Researcher: The target is the ribonuclease P protein component from Helicobacter: MVVSLKTSRQFSYVYKKGVKKHHGLFMLYTLPLNSTHRHFLGIQESVLGLSVSKKVGNAVQRNLIKRRVRAIFQHLPLKTPQAIVFVAKAGLHQLPYITLQDHIRQCLFSRASQRTKRHHGL

The starting minibinder is: DEDELDLDFEFDPPGEFDWEIFEAALPAFFARMMVAEEVFERGDKREARRLKRLAEREFERDYARLAQ

Modeller: All structures and outcomes here are computed rather than measured, so real binding may differ.

Researcher: What does Q to N at position 68 of the binder do?

Modeller: It is expected to make little difference, so the starting design stays. Neither amide side chain keeps a steady contact with the target from this end of the chain.

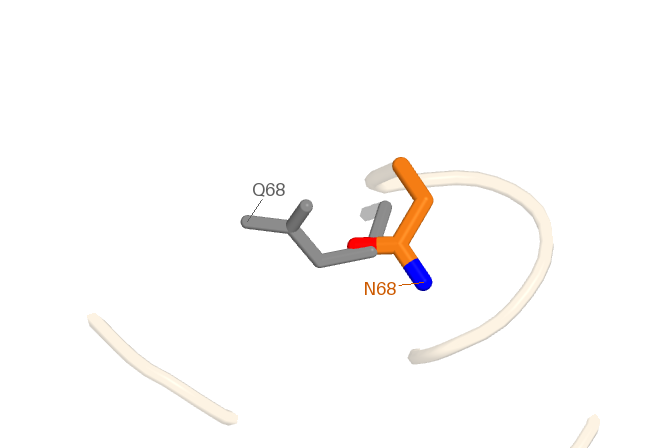
Q to N at position 68, with the old side chain gray and the new one orange; target residues, blue in close-ups, are too distant to appear. The close-ups each come from a single predicted structure, whose polar contacts are dashed; the description keeps to bonds found in a majority of the models.

Researcher: How about F to M at position 22 with E to A at position 23, in the first helix?

Modeller: The pair is expected to hurt and is dropped. Binder F22 rests against target Y15 and V87, while E23 forms a salt bridge with target K20 and a hydrogen bond to Y29. The mutant gives up both ring and charge, but it cannot be placed reliably, and neither edit can be singled out.

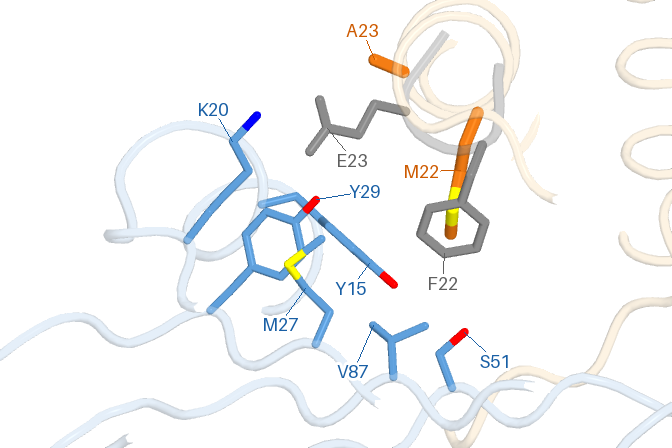
F to M at position 22 and E to A at position 23, with target Y15, K20, Y29 and V87.

Researcher: And E to S at position 37, further along that helix?

Modeller: That is expected to hurt, so E37 stays. The glutamate lies against target T7 and S8 and hydrogen-bonds to S8, including its backbone. Serine may be too short to do the same, though the mutant's position is uncertain.

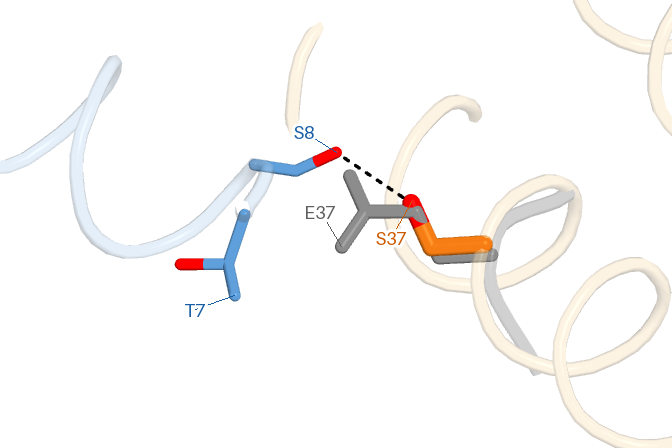
E to S at position 37, beside target T7 and S8.

Researcher: What happens with E to R at position 10, in the binder's strand?

Modeller: The reversal is expected to hurt and is discarded. Binder E10 makes salt bridges with target R62 and K66 and touches K54. No dependable arrangement emerges for the mutant, but those positive neighbours would plausibly repel arginine.

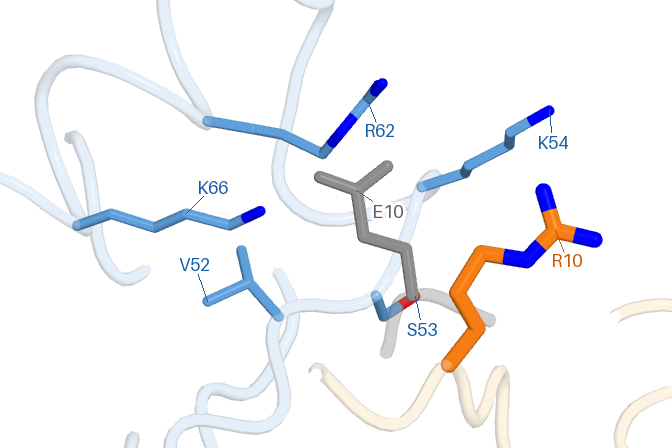
E to R at position 10, with target K54, R62 and K66.

Researcher: Take L to E at position 7 with F to I at position 9.

Modeller: Together they are expected to hurt, and neither is kept. Binder L7, in a loop, nestles against target K6, T7 and F11. Binder F9 touches target S51 and pairs its backbone with L50 and V52. Adding charge and removing a ring could disturb this packing, but the mutant's geometry is unresolved.

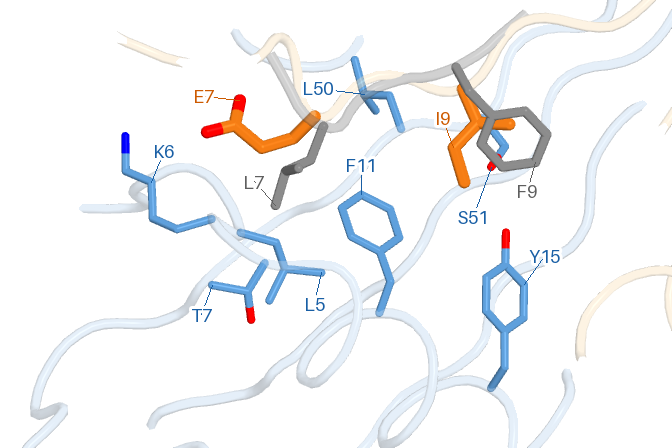
L to E at position 7 and F to I at position 9, with target K6, T7, F11, L50 and S51.

Researcher: What about L to Q at position 7 with F to E at position 11?

Modeller: This mutant is expected to hurt badly and is set aside. Binder F11 continues the strand pairing, with backbone hydrogen bonds to target V52 and K54, and lies against V52 and S53. Both edits make hydrophobic contact residues polar, a plausible cost, although no trustworthy pose confirms it.

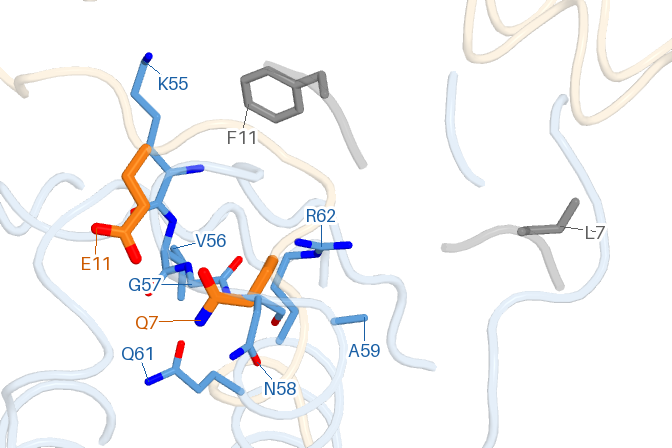
L to Q at position 7 and F to E at position 11, overlaid on the earlier design's pose, with target K55, V56 and R62.

Researcher: Does F to W at position 17, in the loop before the first helix, change anything?

Modeller: It is expected to be roughly neutral, so F17 remains. Phenylalanine only grazes target V87, whereas tryptophan settles against V87 and K89. However, binder F11 loses its packing with target V52 and S53, and binder E60 its salt bridge to target K54. The gains and losses may cancel.

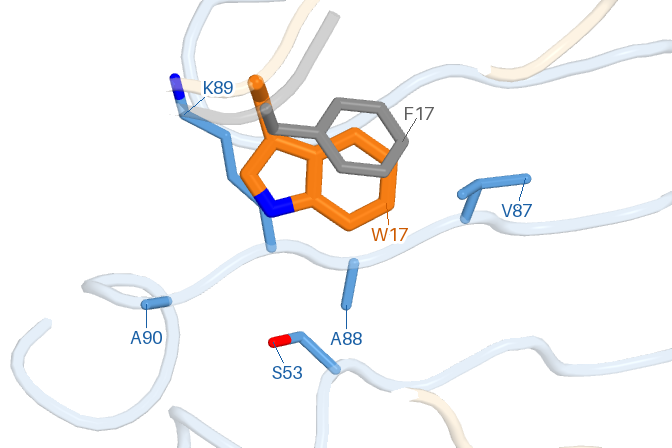
F to W at position 17, with target S53, V87 and K89.

Researcher: And F to A at position 11, alone?

Modeller: Alanine is expected to hurt and is not retained. It merely brushes target V52, S53 and K54, where phenylalanine provides packing and backbone pairing. Binder E10 and P13 also lose packing, though D12 gains some against target K55. The ring may help seat the strand so that its backbone can bond.

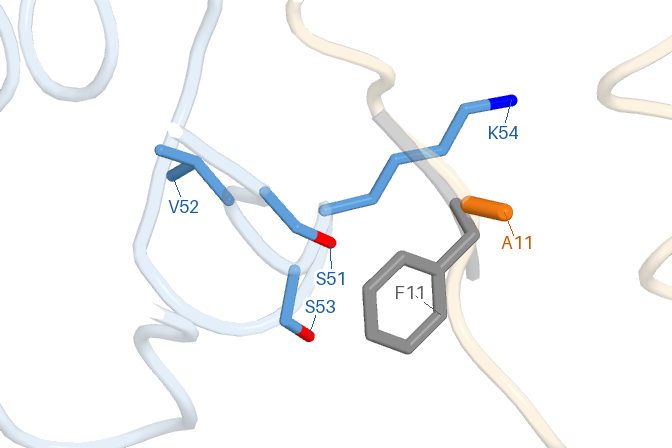
F to A at position 11, alongside target S51, V52, S53 and K54.

Researcher: How does L to W at position 26, in the first helix, fare?

Modeller: It is expected to hurt severely, so leucine stays. Binder L26 leans on target Y15. The bulky indole may not fit there, though that is an inference without a reliable model of the mutant complex.

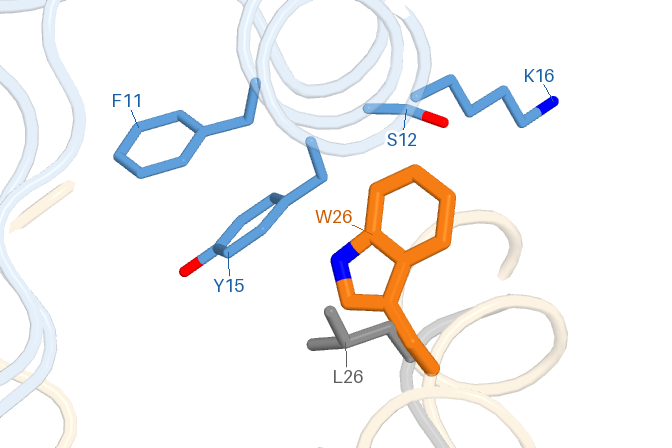
L to W at position 26, superimposed on the earlier design's pose, with target F11, S12, Y15 and K16.

Researcher: What of P to F at position 13, just past the strand?

Modeller: This is expected to help, and the mutant becomes the best design so far. Position 13 keeps its backbone hydrogen bond to target K55 but stops packing against it, and binder E60 loses its bridge to target K54. Meanwhile, binder F9 gains contact with target F11, and binder F11 with target S51 and V87. Removing proline's constraint may let the strand settle more closely.

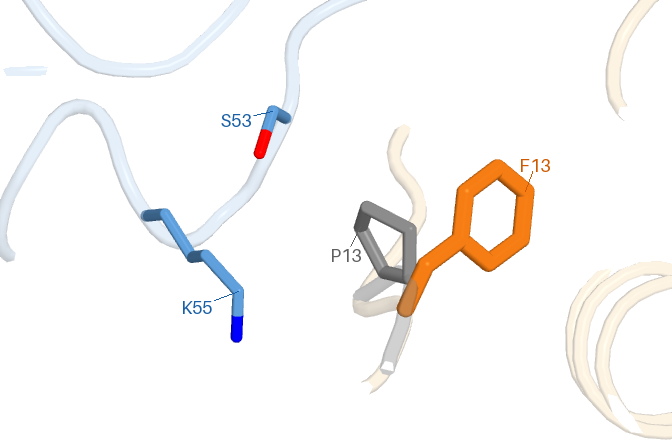
P to F at position 13, near target S53 and K55.

Researcher: With F13 carried forward, what does D to K at position 8 do?

Modeller: Lysine is expected to hurt greatly and is rejected. Binder D8, just before the strand, hydrogen-bonds to the backbone of target L50 and forms a salt bridge with R70. The mutant's placement is unclear, but lysine cannot accept that hydrogen bond and would probably repel the arginine.

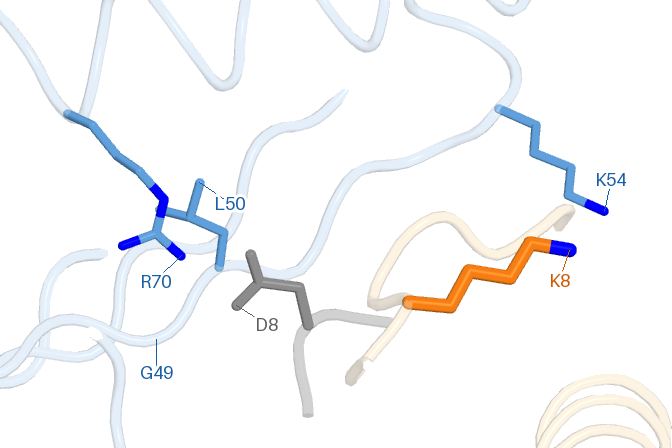
D to K at position 8, laid over the earlier design's pose, with target L50 and R70.

Researcher: And E to Y at position 23?

Modeller: That is expected to hurt a great deal, so E23 is retained. The glutamate links to target K20 by charge and to Y29 by a hydrogen bond. Tyrosine is bulkier and cannot form the salt bridge, which may explain the result, though the mutant has no dependable pose.

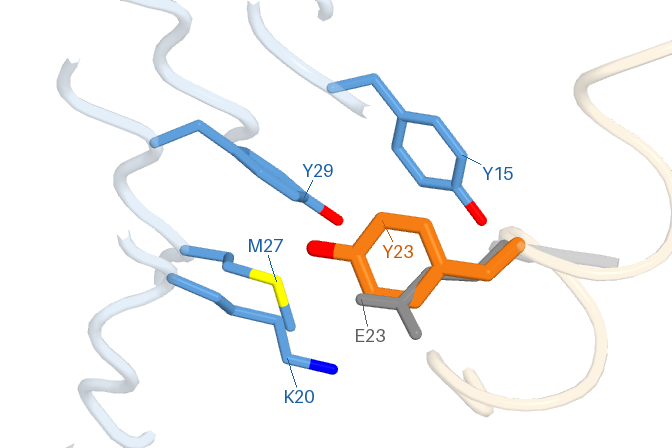
E to Y at position 23, overlaid on the earlier design's pose, with target Y15, K20, M27 and Y29.

Researcher: Consider L to A at position 26 with R to E at position 61.

Modeller: The combination is expected to hurt substantially and is dropped. Binder A26 still touches target Y15, and position 61, in the second helix, has no lasting target contact either way. Binder D8 loses its hydrogen bond to target L50, and binder F11 its packing with target V52 and S53, despite new contacts for binder D8 and W19. The harm may be indirect and cannot be assigned to either edit.

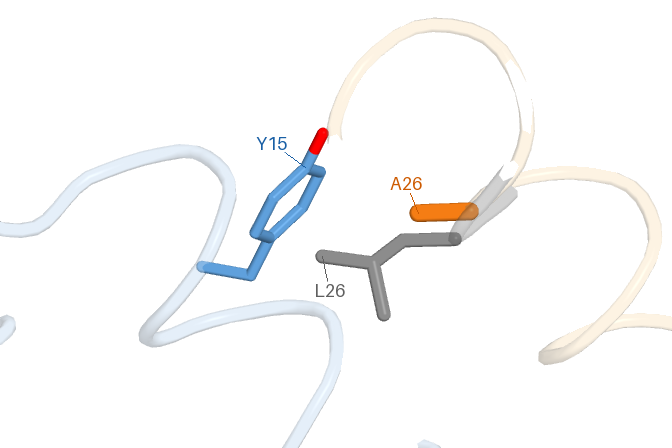
L to A at position 26, beside target Y15.

Researcher: What about F to H at position 17?

Modeller: Histidine is expected to hurt, so F17 stays. In the best design so far, it rests on target K89, while the smaller, more polar histidine holds no steady contact. Binder F13 gains packing, but binder F9 and F11 lose theirs with target S51, and binder D8 loses its bond to target L50. This loop may help position the strand.

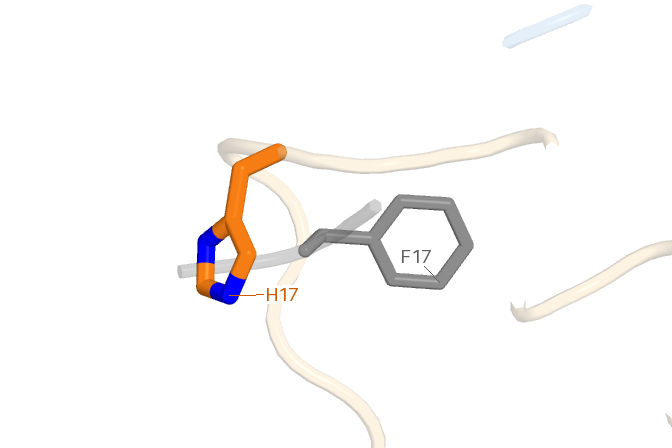
F to H at position 17, with the old binder laid onto the new pose and no target residue near enough to show.

Researcher: How does E to I at position 23 turn out?

Modeller: It is expected to hurt heavily and is discarded. Isoleucine's side chain can neither pair with target K20 nor hydrogen-bond to Y29. The mutant's geometry is uncertain, but this result and the tyrosine one suggest that the site favors a carboxylate over bulk.

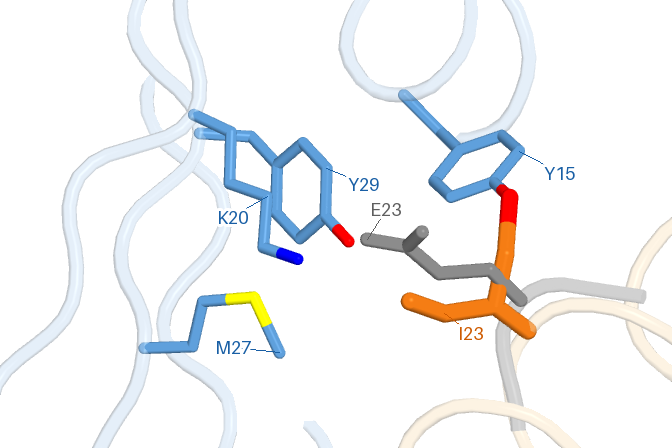
E to I at position 23, with target Y15, K20, M27 and Y29.

Researcher: And D to Q at position 12 with E to S at position 37?

Modeller: These are expected to hurt sharply, and neither carries forward. Binder D12, following the strand, touches target K54 and forms a salt bridge with K55, while binder E37 bonds to target S8. Losing both acids may loosen separate anchors, though the mutant cannot be positioned with confidence. The serine edit is unfavorable alone in the starting design, but glutamine's share is not isolated.

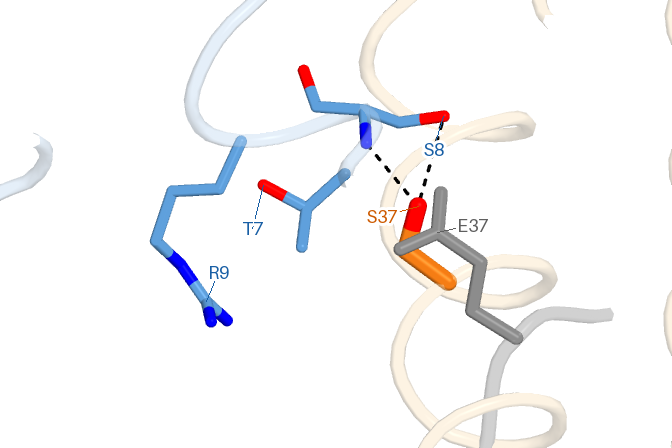
E to S at position 37, with target T7, S8 and R9.

Researcher: What comes of W to P at position 19 with E to K at position 56?

Modeller: This mutant is expected to hurt markedly and is set aside. Like tryptophan, proline in the first helix touches target H22 and M27, while position 56 in the second helix has no stable target contact. Binder F17 gains packing, but binder F11 loses it with target S51, V52 and S53. Either the backbone constraint or the charge reversal could be responsible.

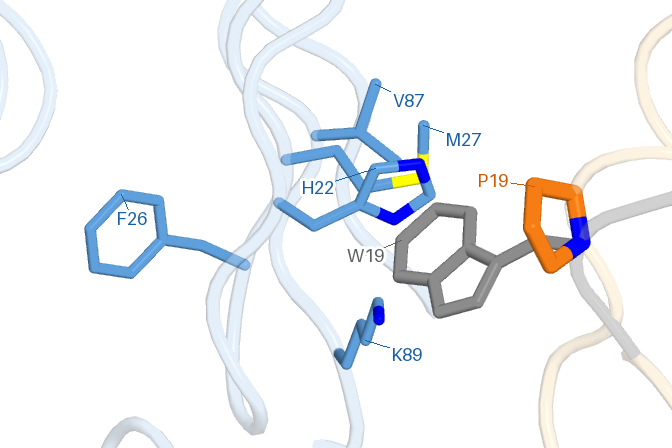
W to P at position 19, with target H22, F26, M27, V87 and K89.

Researcher: And W to E at position 19?

Modeller: Glutamate is expected to help, making this the best design so far. It preserves contact with target H22 and M27 while adding a salt bridge to K20 and a hydrogen bond to H22. These polar partners probably suit an acid better than an indole. Binder F13 and F17 also gain packing, while F9 and M34 lose some.

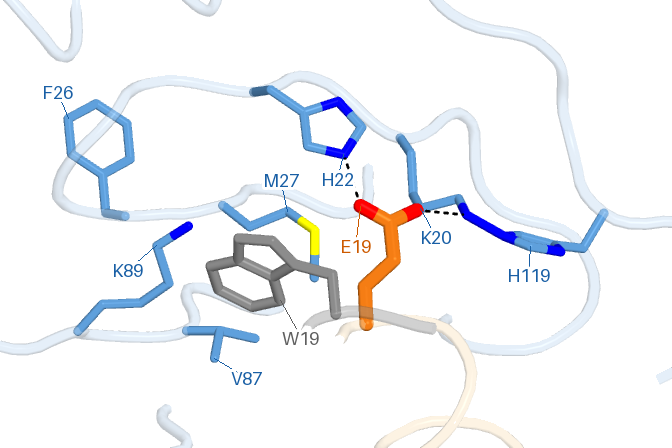
W to E at position 19, with target K20, H22 and M27.

Researcher: Keeping F13 and E19, what about F to Y at position 22 with M to Q at position 34?

Modeller: Together they are expected to help greatly, and both are kept. Binder Y22 retains the ring's contacts with target Y15 and V87 and adds hydrogen bonds to Y15 and S51. Binder Q34 lies against target R9, as methionine does. Elsewhere, binder F9 regains target F11, while binder F13 loses target S53. The added hydroxyl is a plausible explanation, but neither edit appears alone.

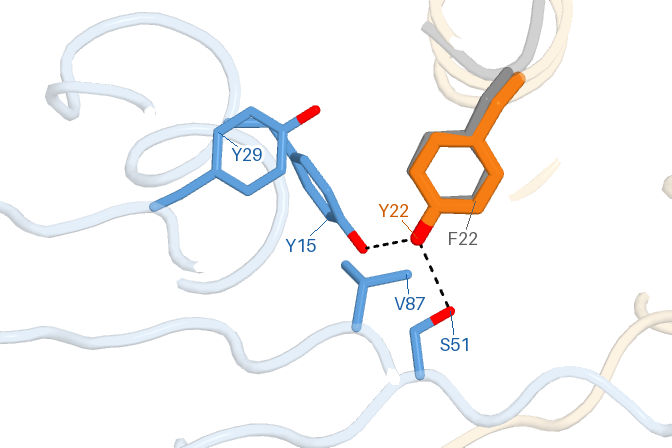
F to Y at position 22, with target Y15, Y29, S51 and V87.

Researcher: Which design is best overall?

Modeller: The one carrying F13, E19, Y22 and Q34, which is predicted to be far better than the start and has a confidently modelled interface: DEDELDLDFEFDFPGEFDEEIYEAALPAFFARMQVAEEVFERGDKREARRLKRLAEREFERDYARLAQ

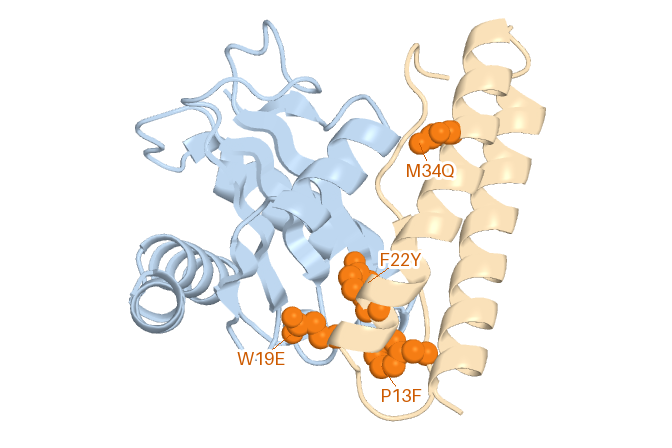
The whole final complex, with the target pale blue, the binder pale orange and side chains that differ from the start as orange spheres.

Researcher: What does this target want from a binder?

Modeller: The predictions favor a strand paired with the backbone of target L50, V52 and K54, carrying binder F9 and F11 and flanked by L7 and F13. They also favor acids facing the target's positive residues: binder D8 at target R70, E10 at R62 and K66, D12 at K55, and both E19 and E23 at K20.

Along the first helix, binder Y22, L26 and F30 gather around target Y15, with Y22 adding hydrogen bonds, though its benefit is seen only alongside Q34. Binder E37 supplies a long polar side chain that reaches target S8. At binder position 17, phenylalanine and tryptophan do about equally well, and histidine does worse than phenylalanine.

On the binder, the predictions argue against positive charge at 8 or 10, removing the ring at 11, replacing the acid at 23, tryptophan at 26, and shortening 37 to serine.